# Design review: a minibinder for a bacterial Smr domain

The binder covers a largely helical surface of a bacterial Smr domain-containing protein, where acidic, basic and polar side chains are interspersed with exposed aromatic rings. It is an 87-residue helical minibinder that meets this surface mainly through its first two helices. Every structure here is computed, and every statement about binding comes from a prediction of the interface, with nothing measured.

Target sequence: MKPNIISIDLHIEKIAKGYRSFAPADSLIYQLELFERTLQSNRFNKGKKIDFVHGSGKGTLRTELIKMLQQKFPGFIYEDAPFATYGYQGALRVTIR

Starting binder sequence: QLILMTALLRYMVGYVPIYRQSRDQKKKGNPEADKYIKEDIATMKELFAKIKPLFARLKKEDPEAAKQFQSEYDKVEKDLKEVLAAN

Backbone model:
């Protein structure tokens, strides 16, 4: 059986209408809200893995996701999700602890 | 300003079910639940503390935009009051 890992796309065009008019800081607020809400909603599902697609650009979103994990979810494990599926540093895999 | 108000309200609306999940875990006897309930309440209070002055400023500077947020603002305020009253 294939493992069933949920994948959440954090690209701003998947999250918000009118995204083309957003400043980068505004996009980040929406992306971090969805990231945090998803993790908090699963806080009791110990061992669950969730892939968060953030893209391969400048790495700004990836950096902010890791910062939030370190600050708000210090026990959660994270790693880059499989290259074959998402490319080089295209998604962050988080394990609920 | 309008984008920030929208985002903060989304945060607050999302935290109500997160709090309810923690409350339900307490009913099931989960020993971690009390810690998470305290954290969830603290977060909702912090979010509303940012929302309240921003909404007041929006009502002064852009009353028509503020009217669009009034219903959701009242709902999150009511939800927080109910959560605080229960704890």
């Amino acid at each position: 059986m294939k493992p069933n890992i949920i994948s959440i796309d954090l690209h701003i065009e998947k999250i918000a209408k009118g995204y083309r008019s957003f400043a980068p800081a505004d996009s980040l607020i929406y992306q971090l809200e969805l990231f945090e809400r998803t993790l908090q909603s699963n806080r009791f599902n110990k061992g669950k893995k969730i892939d968060f697609v953030h893209g391969s650009g400048k790495g700004t979103l990836r950096t902010e996701l890791i910062k939030m994990l370190q600050q708000k979810f210090p026990g959660f494990i994270y790693e880059d999700a499989p290259f074959a599926t998402y490319g080089y540093q295209g998604a962050l895999r988080v394990t609920i602890r | 300003q309008l984008i920030l108000m929208t985002a903060l309200l989304r945060y607050m609306v999302g935290y109500v079910p997160i709090y309810r999940q923690s409350r339900d875990q307490k009913k099931k006897g989960n020993p971690e639940a009390d810690k998470y309930i305290k954290e969830d309440i603290a977060t909702m209070k912090e979010l509303f503390a940012k929302i309240k002055p921003l909404f007041a400023r929006l009502k002064k500077e852009d009353p028509e935009a503020a009217k669009q947020f009034q219903s959701e603002y009242d709902k999150v305020e009511k939800d927080l009051k109910e959560v605080l009253a229960a704890n």

Each round edits the running best, which at first is the starting binder.

## 1. Ile18 to Asp

This round looks at Ile18 to Asp, and the predicted call is much weaker binding. In helix 1, the binder's Ile18 rests against target Gln40. With Asp there, no reliable binding arrangement emerges. A short, charged side chain is probably a poor substitute where a hydrocarbon one covers the target's surface, since burying a carboxylate means stripping away its water. Ile18 stays.

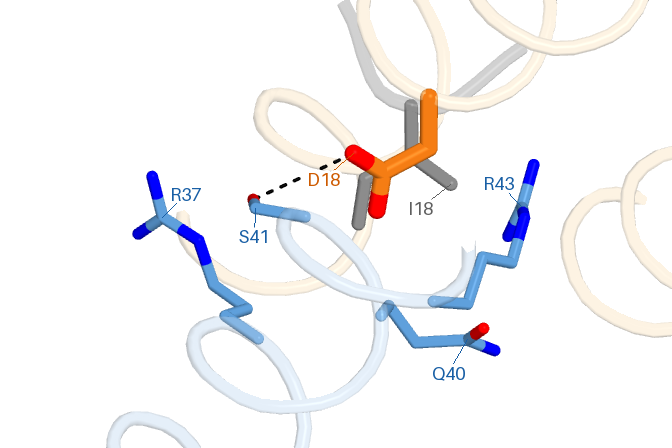
Ile18 to Asp near target Arg37, Gln40, Ser41 and Arg43, with the old side chain gray, the new one orange and the target's residues blue. These views use one predicted model apiece and draw its polar contacts as dashes; only those that persist from model to model count as bonds in the text.

## 2. Ala7 to Ile

In the Ala7 to Ile variant, predicted binding is about as strong as in the running best. Ala7, in helix 1, touches target Tyr30. The larger Ile meets target Ile29 instead, while binder Ile3 loses its contact with Tyr30. This looks like an even trade of nonpolar contacts, and the edit is not kept.

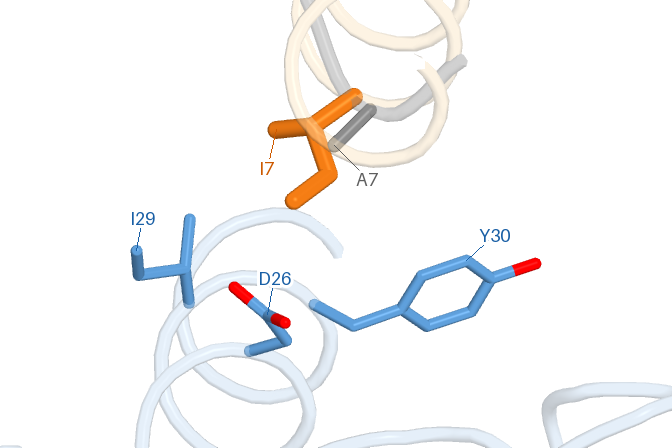
Ala7 to Ile beside target Asp26, Ile29 and Tyr30.

## 3. Pro17 to Ala

Versus the running best, the Pro17 to Ala variant is predicted to be the stronger binder. Neither side chain makes a lasting contact with the target, though binder Thr6 now reaches target Tyr30. Proline lacks the backbone NH that helical hydrogen bonding needs, so Ala may let helix 1 sit more regularly along the site. This variant becomes the running best.

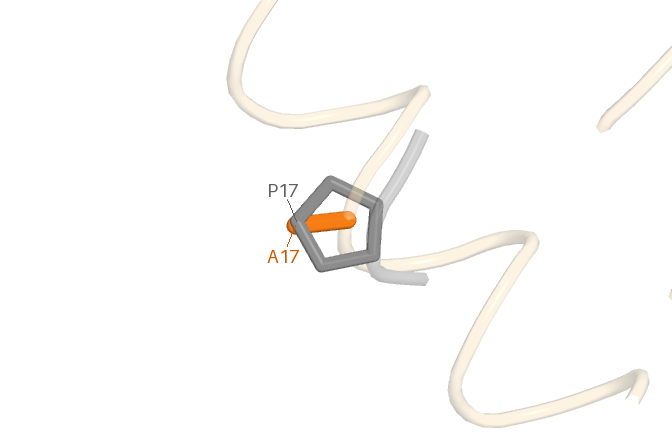
Pro17 to Ala, with no target residue close enough to be drawn.

## 4. Tyr36 to Asp

What Tyr36 to Asp does to predicted binding is reduce it sharply. From helix 2, Tyr36 lies against target Arg43 and Phe44 and hydrogen-bonds to target Lys46. The Asp variant has no dependable docked position. Although an acid might seem suited to these basic neighbours, the result suggests that the broad ring matters more than a complementary charge. Tyr36 stays.

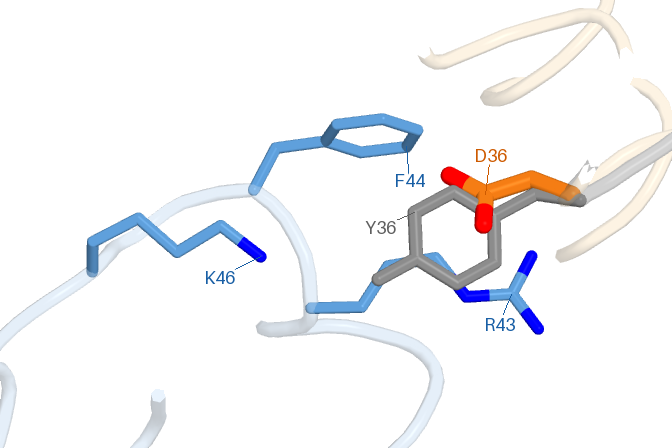
Tyr36 to Asp, laid onto the earlier design's pose, with target Arg43, Phe44 and Lys46.

## 5. Ile3 to Ser and Tyr15 to Phe

With Ile3 to Ser and Tyr15 to Phe, both in helix 1, predicted binding is diminished. Ile3 touches target Phe22, Asp26 and Tyr30. Ser keeps Phe22 and Asp26 and adds a hydrogen bond to Asp26, but loses Tyr30. Phe15 still leans on target Glu36 and Gln40, without the hydroxyl that let Tyr hydrogen-bond to them. Either loss could be responsible, and neither edit is kept.

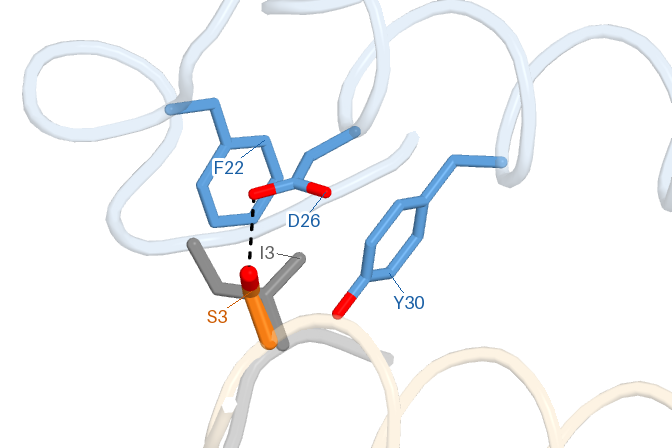
Ile3 to Ser beside target Phe22, Asp26 and Tyr30.

## 6. Tyr11 to Asn and Tyr73 to Phe

This round tests Tyr11 to Asn with Tyr73 to Phe, and the predicted call is enhanced binding. Tyr11, in helix 1, touches target Glu33 and Glu36 and hydrogen-bonds to Glu36. The smaller Asn stays against Glu33 and bonds to target Arg37 instead. Binder Tyr15 gains contact with Arg37 while giving up its bond to target Gln40, and binder Ile18 reaches target Ser41.

An amide can both donate and accept hydrogen bonds, which plausibly suits this mix of charges. Position 73, in helix 3, has no steady target contact as either residue, but an indirect contribution cannot be excluded. Both edits carry forward.

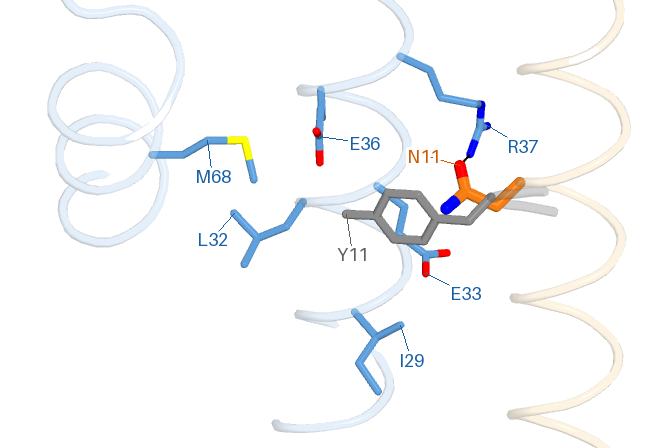
Tyr11 to Asn among target residues including Glu33, Glu36 and Arg37.

## 7. Ala7 to Ile and Val76 to Ile

In the variant with Ala7 to Ile and Val76 to Ile, the modelled interaction is stronger than in the running best. Position 7 trades its contacts with target Tyr30 for one with target Asp26. Binder Ile3 also leaves Tyr30 and picks up target Ser21, while binder Arg10 loses a hydrogen bond to the backbone of target Ile15. Position 76, in helix 3, stays clear of the target.

These contacts do not readily explain the gain. Ile7 alone made no predicted difference in round 2, but the binder has changed since, so Ile76 cannot simply take the credit. Both edits carry forward.

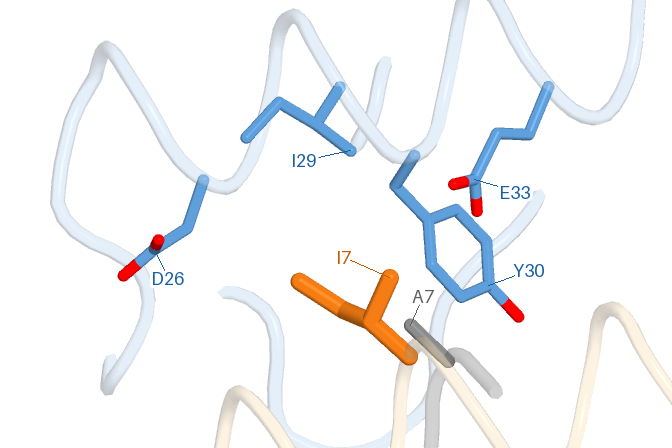
Ala7 to Ile with target Asp26, Ile29, Tyr30 and Glu33.

## 8. Tyr36 to Gln and Asp40 to Val

Versus the running best, the variant with Tyr36 to Gln and Asp40 to Val is predicted to be a far weaker binder. These helix 2 edits remove the ring that meets target Arg43 and Phe44, and the acid that forms a salt bridge with Arg43. The binder docks differently, with Gln36 against target Ile6 and Val40 making no lasting contact. The old pair probably anchors helix 2, though their shares cannot be separated here. Both edits are dropped.

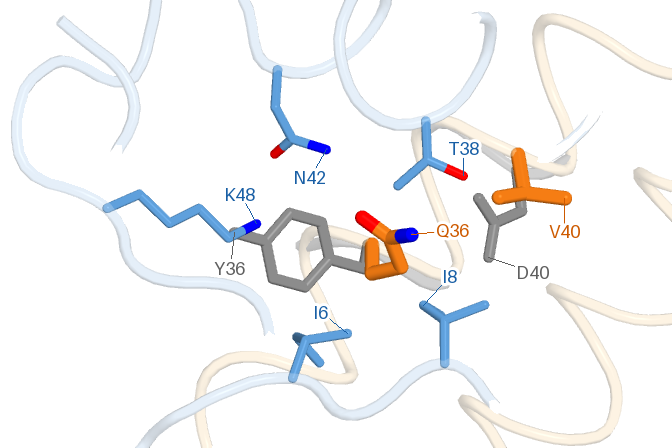
Tyr36 to Gln and Asp40 to Val, with the old binder laid onto the new pose, near target Ile6, Ile8, Thr38, Asn42 and Lys48.

## 9. Tyr15 to Arg and Ala33 to Ser

The predicted effect of Tyr15 to Arg with Ala33 to Ser is to reduce binding. Arg15 keeps the tyrosine's contact with target Arg37 and adds a salt bridge to target Glu36 and a hydrogen bond to target Gln40. In helix 2, Ser33 only grazes target Phe44, as Ala does, but binder Ser22 loses touch with that ring.

The new polar contacts bring no net benefit. A positive charge beside Arg37 may be costly, or Ser33 may disturb the fit around Phe44. Neither edit is kept.

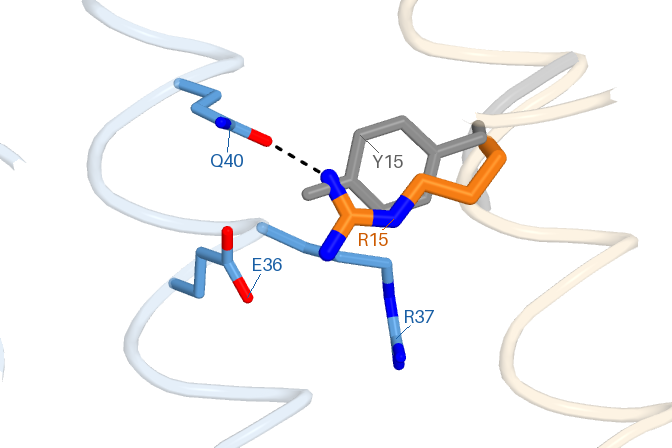
Tyr15 to Arg with target Glu36, Arg37 and Gln40.

## 10. Gln25 to Asn

With Gln25 to Asn, predicted binding is greatly diminished. Gln25, late in helix 1, lies against target Phe44, and the Asn variant yields no trustworthy placement on the target. The amide is unchanged but the side chain is one methylene shorter, so reach may be what counts. Asn is also less favorable in a helix. Gln25 stays.

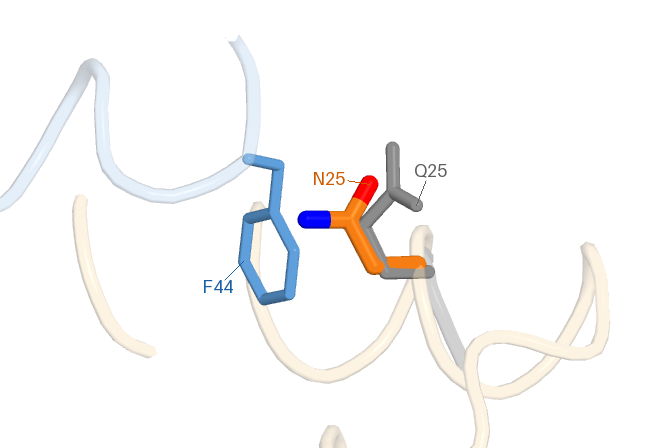
Gln25 to Asn, laid onto the earlier design's pose, beside target Phe44.

## 11. Ile7 to Glu and Asn11 to Thr

Here the edits are Ile7 to Glu and Asn11 to Thr, and the predicted call is much weaker binding. Position 7 moves from target Asp26 to Tyr30 and brings a negative charge close to target Glu33. Thr11 keeps the hydrogen bond that Asn makes to Glu33 but lacks the one to target Arg37. The binder shifts, and its loop residue Asn30 leaves target Phe44. Repulsion and the missing bond are both plausible causes. The running best is unchanged.

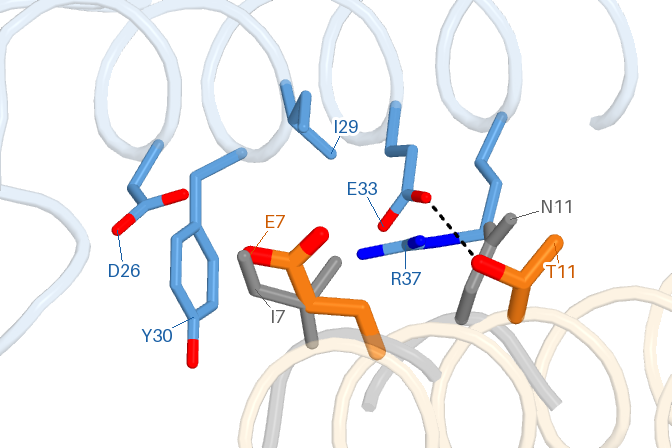
Ile7 to Glu and Asn11 to Thr with target Asp26, Ile29, Tyr30, Glu33 and Arg37.

## 12. Ala33 to Leu

In the Ala33 to Leu variant, predicted binding is far weaker than in the running best. Ala33 only brushes target Phe44, which might suggest room for a larger nonpolar group, yet the Leu variant finds no convincing binding position. Leu may crowd the ring or the binder side chains around it. Ala33 stays.

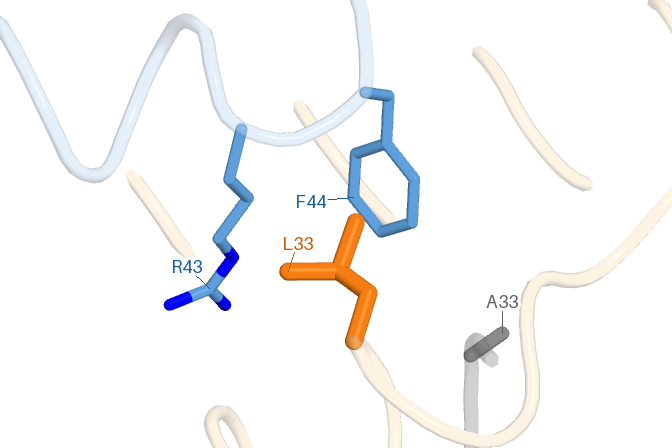
Ala33 to Leu, laid onto the earlier design's pose, near target Arg43 and Phe44.

## 13. Ile7 to Val and Tyr36 to Gln

Versus the running best, the variant with Ile7 to Val and Tyr36 to Gln is expected to bind far more weakly. Val7 loses target Asp26 and only skims target Glu33. Gln36 leaves target Arg43 and Phe44 for Ile6 and a hydrogen bond to Lys48. As the binder shifts, its Ile3 loses target Ser21 and Asp26. Binder Asp40 is intact this time, so rounds 4 and 8 make the missing tyrosine the likelier cause, although Val7 may contribute. Both edits are dropped.

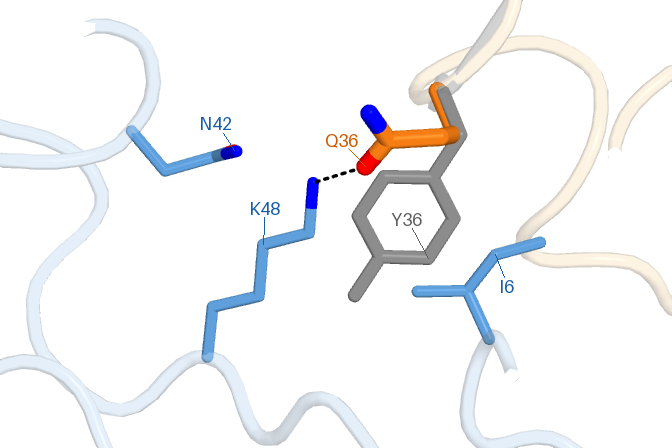
Tyr36 to Gln, with the old binder laid onto the new pose, near target Ile6, Asn42 and Lys48.

## 14. Asn11 to Gln

What Asn11 to Gln does to modelled binding is weaken it greatly. Gln still touches target Glu33 but no longer hydrogen-bonds to it or to target Arg37. Binder Tyr15 also loses Arg37, and binder Ile7 moves from target Asp26 to Ile29, Tyr30 and Glu33. The extra methylene probably carries the amide past its partners. The larger Tyr bonded to target Glu36 instead, so the issue seems to be where the polar group lands more than size alone. Asn11 stays.

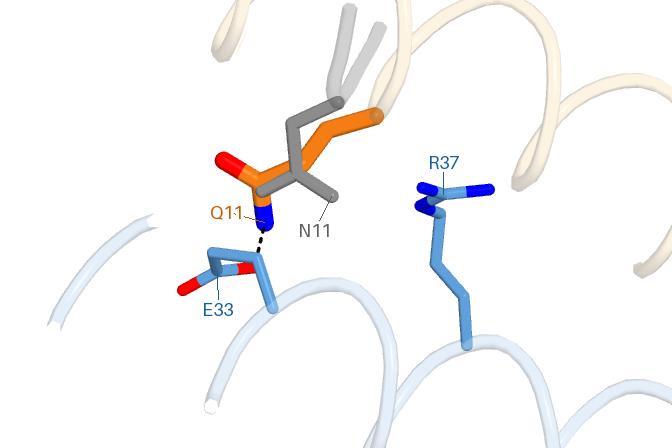
Asn11 to Gln with target Glu33 and Arg37.

## 15. Ile3 to Asp

With Ile3 to Asp, predicted binding is diminished. Asp keeps contact with target Phe22 and Asp26 and hydrogen-bonds to the backbone of target Ala23, but loses target Ser21. Binder Asn11 also loses its bond to target Glu33. The new carboxylate sits close to that of Asp26, and repulsion and reduced nonpolar surface probably outweigh the added bond. Ile3 stays.

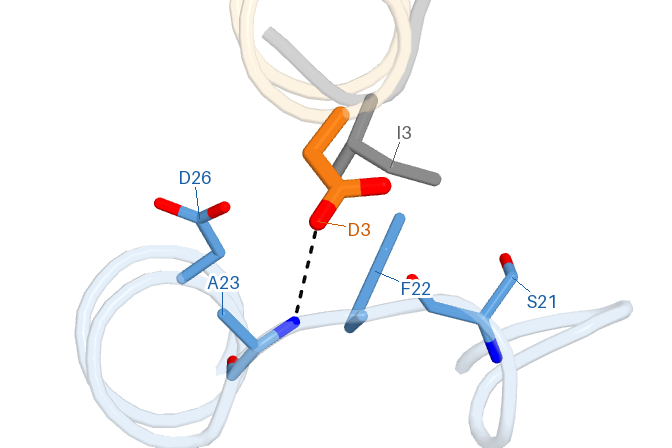
Ile3 to Asp with target Ser21, Phe22, Ala23 and Asp26.

## 16. Ile3 to Leu and Arg10 to Phe

This round pairs Ile3 to Leu with Arg10 to Phe, and the predicted call is a large drop in binding. Leu3 keeps target Phe22 and Asp26 but loses Ser21. Arg10, in helix 1, rests on target Tyr30 with its charge near target Arg37. Phe touches both and removes that like-charge pairing, while binder Glu39 gains a salt bridge to target Arg43. Most of this looks favorable, so the contacts leave the drop unexplained. Neither edit is kept.

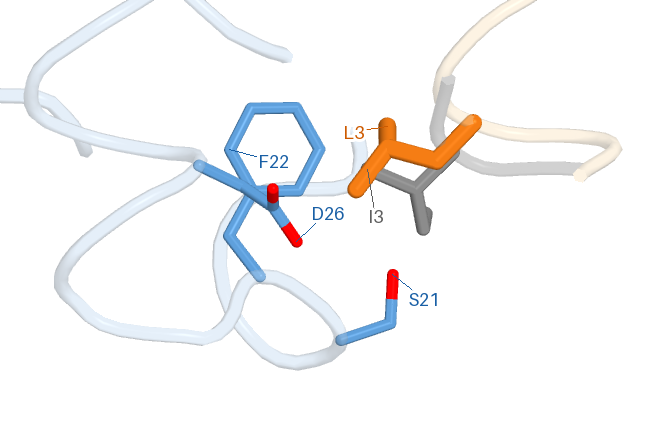
Ile3 to Leu with target Ser21, Phe22 and Asp26.

## 17. Ile3 to Glu and Tyr36 to Leu

In the variant with Ile3 to Glu and Tyr36 to Leu, predicted binding is far weaker than in the running best. The binder adopts a different orientation. Glu3 leaves target Ser21, Phe22 and Asp26 for a salt bridge with target Lys14, while Leu36 touches target Ser41 and Phe44 but misses Arg43. Both ends of the interface change at once, so neither edit can take sole blame. Both are dropped.

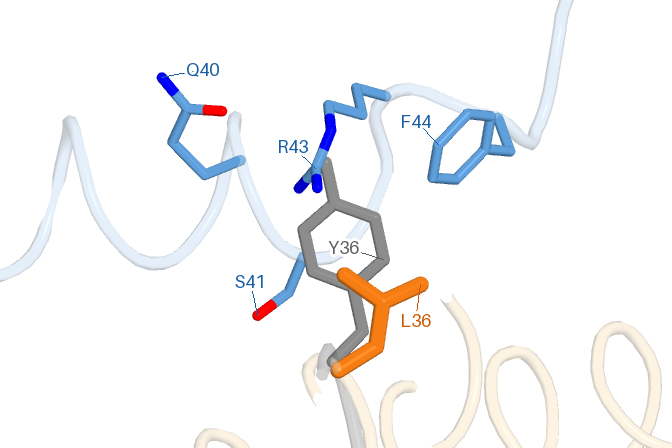
Tyr36 to Leu, with the old binder laid onto the new pose, near target Gln40, Ser41, Arg43 and Phe44.

## The best design and what the target wants

The best design comes from round 7 and is predicted to bind far better than the start, with a confidently modelled interface. It carries Ala7 to Ile, Tyr11 to Asn, Pro17 to Ala, Tyr73 to Phe and Val76 to Ile.

Final binder sequence: QLILMTILLRNMVGYVAIYRQSRDQKKKGNPEADKYIKEDIATMKELFAKIKPLFARLKKEDPEAAKQFQSEFDKIEKDLKEVLAAN

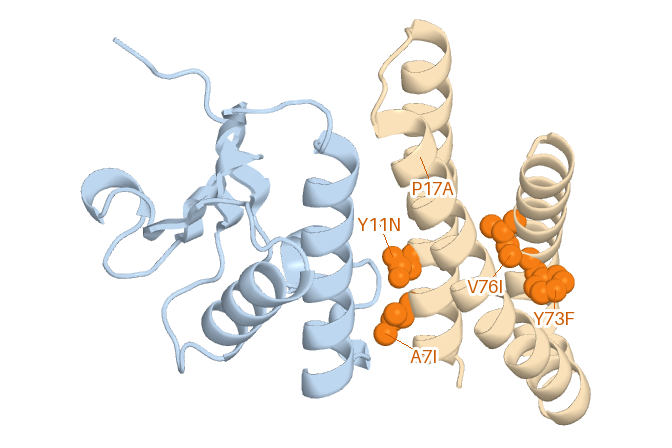
The whole final complex, with the target pale blue, the binder pale orange and side chains that differ from the start as orange spheres.

Around target Arg43 and Phe44, the predictions favor the binder's Tyr36 ring, the reach of Gln25 and a small Ala33. Binder Asp40 and Glu32 form salt bridges with target Arg43 and Lys46, though neither is tested alone.

Along helix 1, the predictions favor nonpolar Ile18 against target Arg37, Gln40 and Ser41, the short amide of Asn11 between target Glu33 and Arg37, and Ile3 beside target Phe22. Ala is preferred to Pro at binder position 17. Binder Ile7, Arg10 and Tyr15 are reasonable to keep, on less direct evidence.

The predictions argue against acids at binder positions 3, 18 and 36, and possibly 7, against bulk at 33, and against swapping Asn and Gln at 11 or 25. On this surface they favor side chains of the right length and shape, and an added hydrogen bond or salt bridge does not by itself improve predicted binding.